# A minibinder against the strands and loops of a DUF4097 protein

A binder at this site has to satisfy exposed backbone hydrogen-bonding groups while covering nonpolar side chains that lie close to charged ones. Any polar group that it shields from water needs a suitable partner in return. The target was a DUF4097 domain-containing protein from Micrococcales, and the sequence used may represent one domain of it.

Target sequence: MTDYEFPVTGPVRVHAKMRASDLILAAADPADVPSVARVRLIVRGSDGAAIAEATRVTFEGGDLRIEVPSTRTRLFGGSARLRIEVDVPAGSDLDVETGSGDVLASGQLGGARVKSGSGDVEIRGAEDLDGTSGSGDVSIGSVGTGHVVSGSGDVHVGTAGSLEVRTGSGDVGVDSGRDVDAATGSGDIVIKEVAGRVGLRTGSGDLIVRRAADGEVTAKTASGDIVVGIPLGTAAMLDCSSISGSVRSELTPGDGPDGEGGGAVVLRLRTVSGDVLVRRA

Starting 68-residue minibinder: SNIEEEDVLVLLDPDGKLVAVNYDPDDPDDWIGAHDAHPLSKKSVEEAIKKGFKKVLVKRKRLRQWVP

All structures and effects on binding were computed from predictions of the interface, and none was measured. Each mutant was made from the best design up to that point, called the parent, and compared with it.

In the starting model, the binder's third strand paired with the target backbone from A236 to S242. Binder loop residues lay against target T202, K220, R270 and V272.

## The binder loop from G33 to P39

P39Q replaced a binder loop proline that only grazed target R201. Relative to the parent, the change was predicted to be neutral for binding, and it was not kept. Q39 found no lasting partner on the target, which suggested that neither the rigid ring nor a polar amide mattered much here.

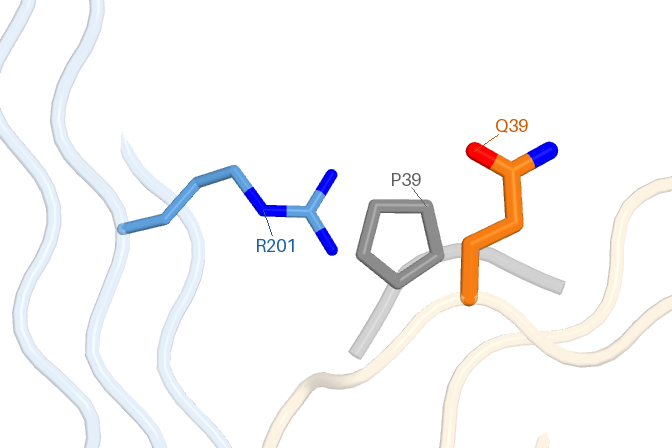
P39Q beside target R201, with the old side chain in gray, the new one in orange and target residues in blue. Throughout, dashed lines are the polar contacts of just the one model drawn; the text follows the consensus of the predictions, so the two can differ.

A34P put a proline into the same loop, where alanine had made marginal contact with target A222. With the parent as the baseline, predicted affinity stayed about level, and A34 was retained. The proline skimmed target G203, S204, A222 and S223, probably too lightly to add useful packing.

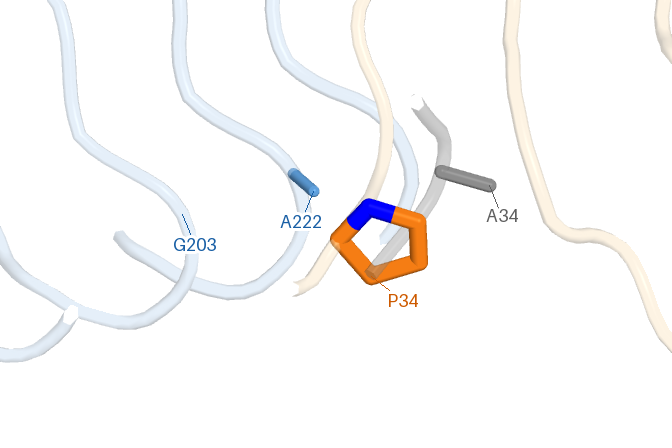
A34P with target G203 and A222.

G33I added a branched side chain at a loop glycine that had no stable contact with the target. The mutation spared predicted affinity without improving it and was set aside. Isoleucine did not engage the target either, so its extra nonpolar surface apparently had nothing there to cover.

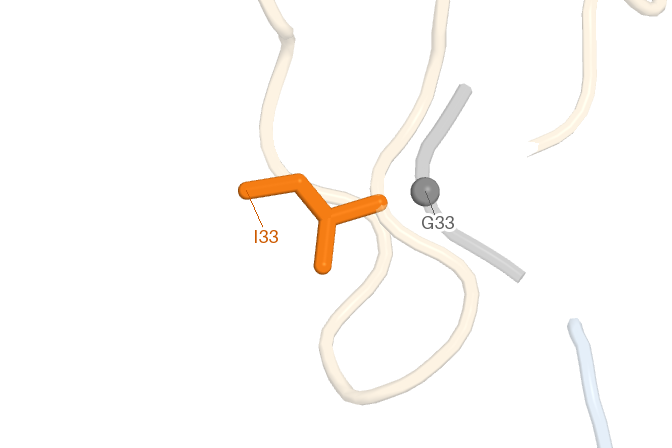
G33I, with no target residue near enough to be drawn.

H35E placed an acid where the loop histidine had brushed target G203 and A222. It was modelled as neutral for binding relative to the parent, which stayed unchanged. Glutamate brushed the same residues along with S204, and none of these offered a positive charge to pair with it.

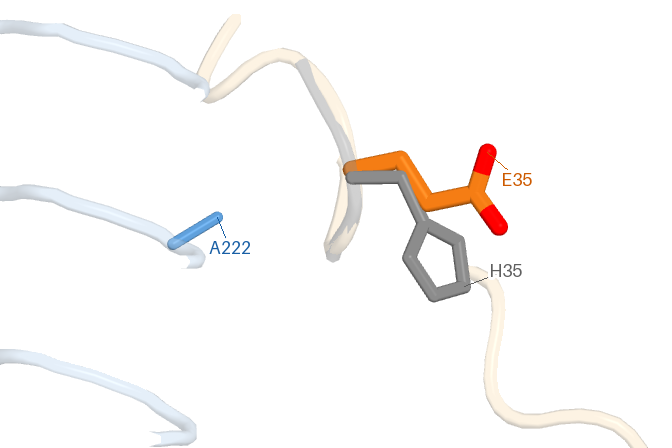
H35E beside target A222.

## The C terminus and the target's long loop

P68R changed the binder's terminal residue, a proline in faint contact with target A235, G256 and P257. Against the parent, it raised predicted affinity, and this mutant became the new parent. R68 formed a backbone-to-backbone hydrogen bond with target T252, bonded to the backbone of G256, and used its own backbone to bond with R280. The adjacent binder residue, V67, also gained packing against target A236 and T252. Proline lacks an amide hydrogen and restricts the chain, so much of the benefit may have come from freeing the backbone to pair with this loop.

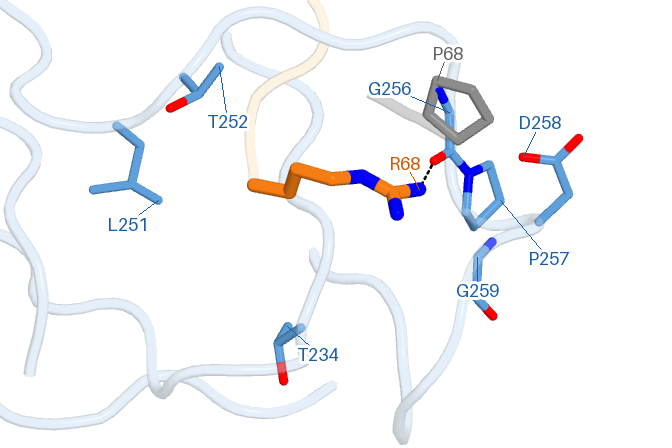
P68R, with the old binder overlaid on the new pose, among target T234, L251, T252 and G256 to G259.

## The patch around target K220 and R270

Y23F removed the hydroxyl from a binder loop tyrosine that rested against target K220, R270 and V272 and hydrogen-bonded to the backbone of T221. The mutation boosted computed affinity and was carried forward alongside P68R. F23 kept R270 and V272 and reached target S241 and I243, giving up the K220 and T221 contacts. Elsewhere, binder P39 settled against target R201, and binder R62 left target S241. The hydrogen bond was evidently dispensable, perhaps because a ring without a hydroxyl was cheaper to bury and freer to find its fit.

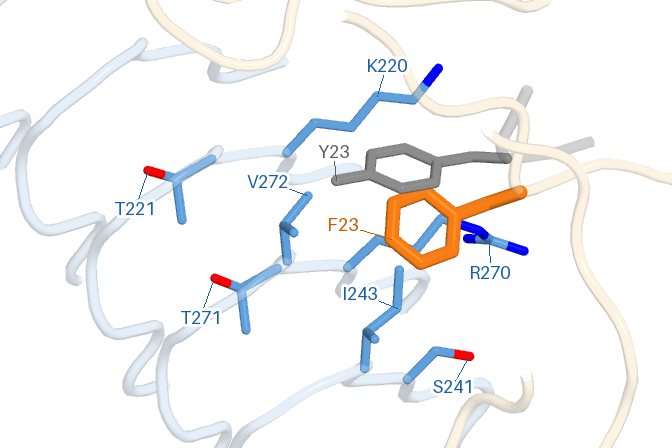
Y23F among target K220, T221, S241, I243 and R270 to V272.

D30L exchanged a binder loop aspartate, salt-bridged to target K220, for a nonpolar residue. Relative to the parent, it was predicted to be severely detrimental to binding and was dropped. The mutant could not be placed reliably on the target, so its contacts gave no explanation. Losing the charge pair was not necessarily the cause, since a bulky hydrophobic side chain might itself have suited this loop poorly.

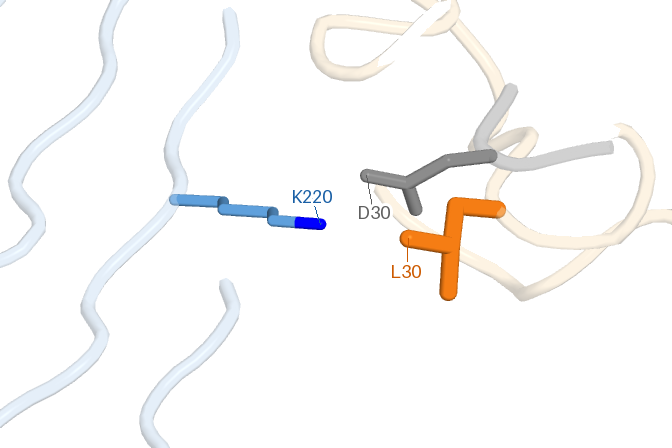
D30L beside target K220.

I32V shortened a binder loop isoleucine that also leaned on target K220. With the parent as the baseline, the change lowered expected affinity, and I32 stayed. Valine made no persistent target contact. Binder F23 moved from target S241 and I243 toward K220, binder A37 lost target R201, and binder R60 and R62 gained packing on target S241. The missing methyl group may have helped to seat the loop, although the contacts did not single out one cause.

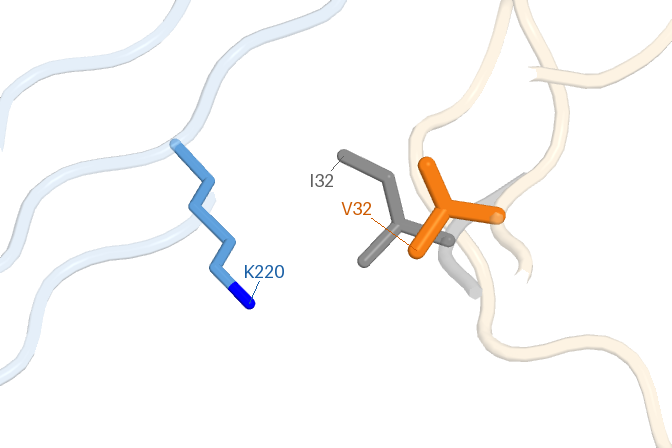
I32V beside target K220.

## Along the third strand and its tail

R68H changed the binder's terminal arginine, which lay against target A235 and made hydrogen bonds with T252, G256 and R280. The mutation left predicted affinity about where it was, so the parent kept R68. Histidine preserved the bonds from its own backbone to T252 and R280, and it touched target G254 in place of A235 and G256. This supported the idea that the backbone at position 68 mattered more than a long, positive side chain.

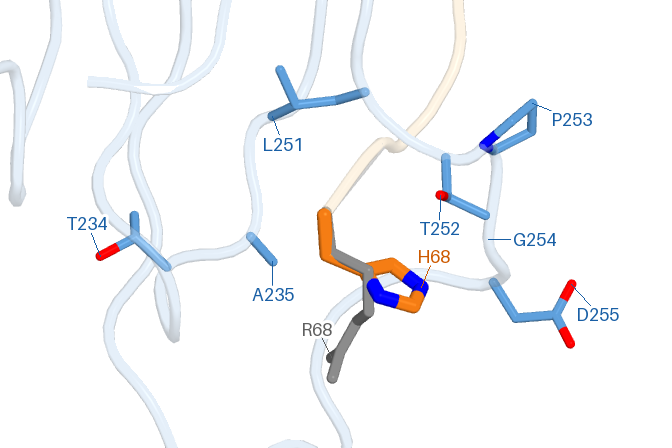
R68H with target T234, A235 and L251 to D255.

W66Y altered a third-strand tryptophan that spread across target A235, A236, M237, D255, G256, P257 and A264 while pairing its backbone with G254. The change was computed to be detrimental to binding relative to the parent and was not adopted. Tyrosine held the backbone bond but no longer reached A235, A236 or A264. Farther away, binder V21 and F23 lost target I243, with F23 also trading S241 for K220 and T271, and binder L18 met target V272. The larger indole probably spanned the space between the target's strand and loop better than a single ring could.

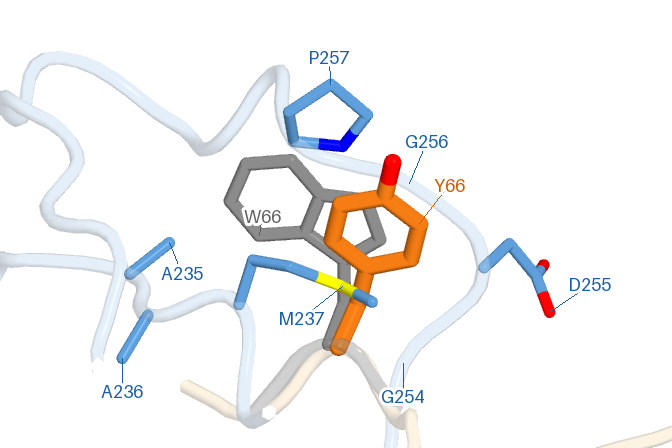
W66Y with target A235 to M237 and G254 to P257.

R60A trimmed a third-strand arginine that hydrogen-bonded to target S241, touched I243 and sat close to the positive charge of R270. Compared with the parent, it raised modelled affinity, and it joined Y23F+P68R in the new parent. Alanine still contacted I243, while binder E6 took up packing and hydrogen bonding with S241. The gain came even though E6 approached the like-charged target D239, binder V21 and F23 lost I243, and F23 also lost S241. Relief of repulsion from R270, together with room for E6, was a plausible reason.

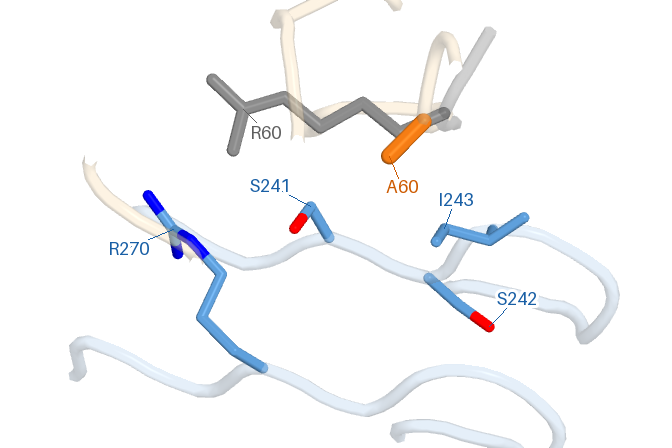
R60A among target S241, S242, I243 and R270.

K61A made a similar cut at the next binder residue, a lysine that paired its backbone with target S242 and hydrogen-bonded to the backbone of G245. The mutation greatly compromised predicted affinity, and K61 was retained. A61 lost both interactions and only grazed target I243, while binder A37 came away from target R201. Alanine can make the same backbone bonds as lysine, so the lysine side chain may have been holding this end of the strand in position to pair.

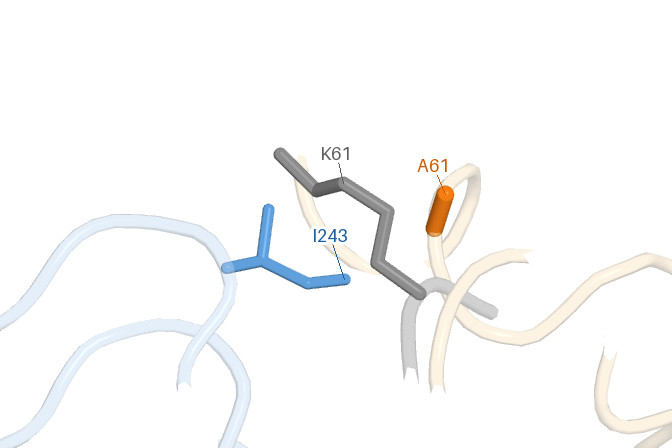
K61A near target I243, with the old binder overlaid on the new pose.

## The second strand and the loop that follows it

D30G removed the side chain of the binder aspartate that formed the salt bridge with target K220. Relative to the parent, it was predicted to be neutral for binding, and D30 remained. Glycine had no sustained target contact, so the salt bridge appeared dispensable in this parent. That pointed to leucine's bulk or hydrophobicity as the trouble with D30L, though the two mutants came from different parents.

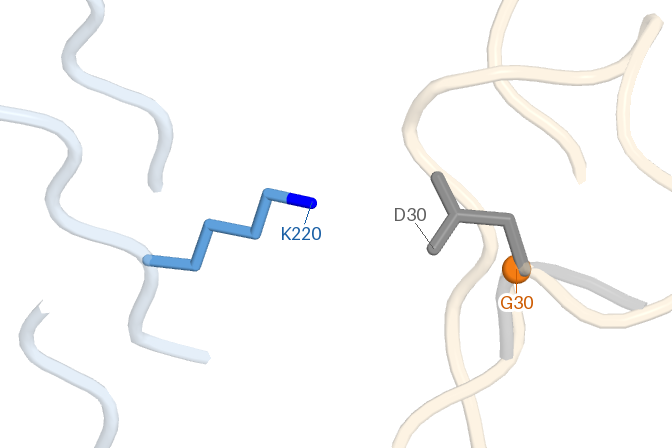
D30G beside target K220.

V21I enlarged a valine on the binder's second strand that sat against target V272. With the parent as the baseline, computed affinity held steady, and the change was not carried forward. Isoleucine kept V272 and also reached target A222, but this added contact seemed to contribute little.

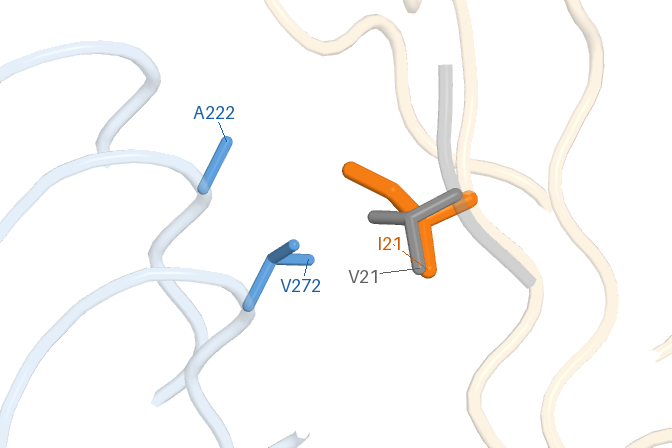
V21I with target A222 and V272.

F23A took the ring off the binder phenylalanine, which in this parent covered target K220, R270, T271 and V272. The mutation sharply reduced predicted affinity and was discarded. Alanine still touched K220 and made a backbone hydrogen bond to R270, but the rest of the ring's packing disappeared. Binder E6 also lost its packing on target S241 and R270 and moved away from D239, while binder P39 gained contact with target R201. The ring likely both filled this patch and supported the contacts beside it.

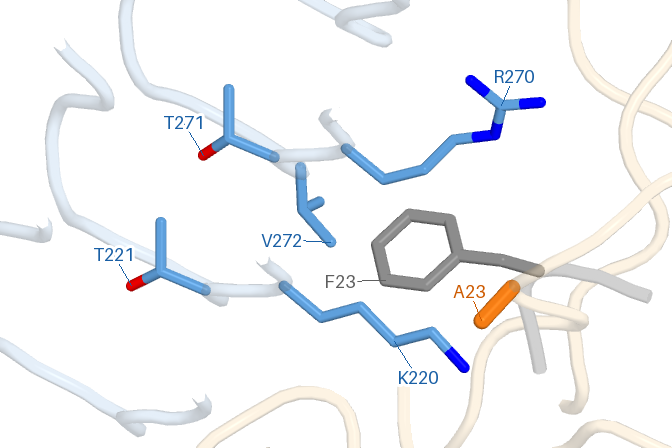
F23A among target K220, T221 and R270 to V272.

H35E was tried again in the Y23F+R60A+P68R parent, where the binder histidine lightly touched target G185, S186 and G203. It was again predicted to be neutral relative to the parent, and H35 stayed. Glutamate skimmed those residues and S204, consistent with a position at the rim of the interface.

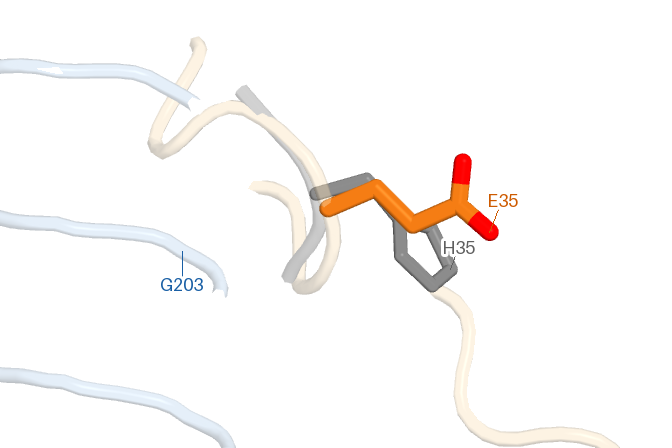
H35E beside target G203.

## The interface as a whole

The best design overall was Y23F+R60A+P68R. It was predicted to bind far better than the starting design, and its interface was modelled with confidence.

Final sequence: SNIEEEDVLVLLDPDGKLVAVNFDPDDPDDWIGAHDAHPLSKKSVEEAIKKGFKKVLVKAKRLRQWVR

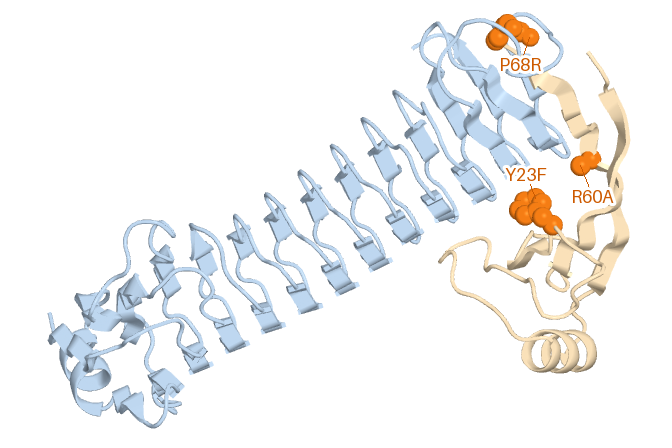
The final complex, with the target in pale blue, the binder in pale orange and the side chains that differ from the start as orange spheres.

The predictions favored a binder whose third strand paired with the target backbone through K61, L63, Q65 and V67. Of these, only position 61 was varied, and lysine was strongly preferred to alanine. The broad ring system of tryptophan suited binder position 66 better than tyrosine. Position 68 appeared to need a backbone able to bond with target T252, which arginine and histidine both supplied.

Near target R270, the models favored an aromatic ring at binder position 23, with phenylalanine ahead of tyrosine, and a small, uncharged side chain at 60. Isoleucine was preferred to valine at binder position 32, while positions 21, 33, 34, 35 and 39 were indifferent to the changes tried. The choices to avoid for predicted binding were proline at 68, arginine at 60, smaller side chains at 23, 32, 61 or 66 than those of the best design, and leucine at 30, where aspartate and glycine served about equally well.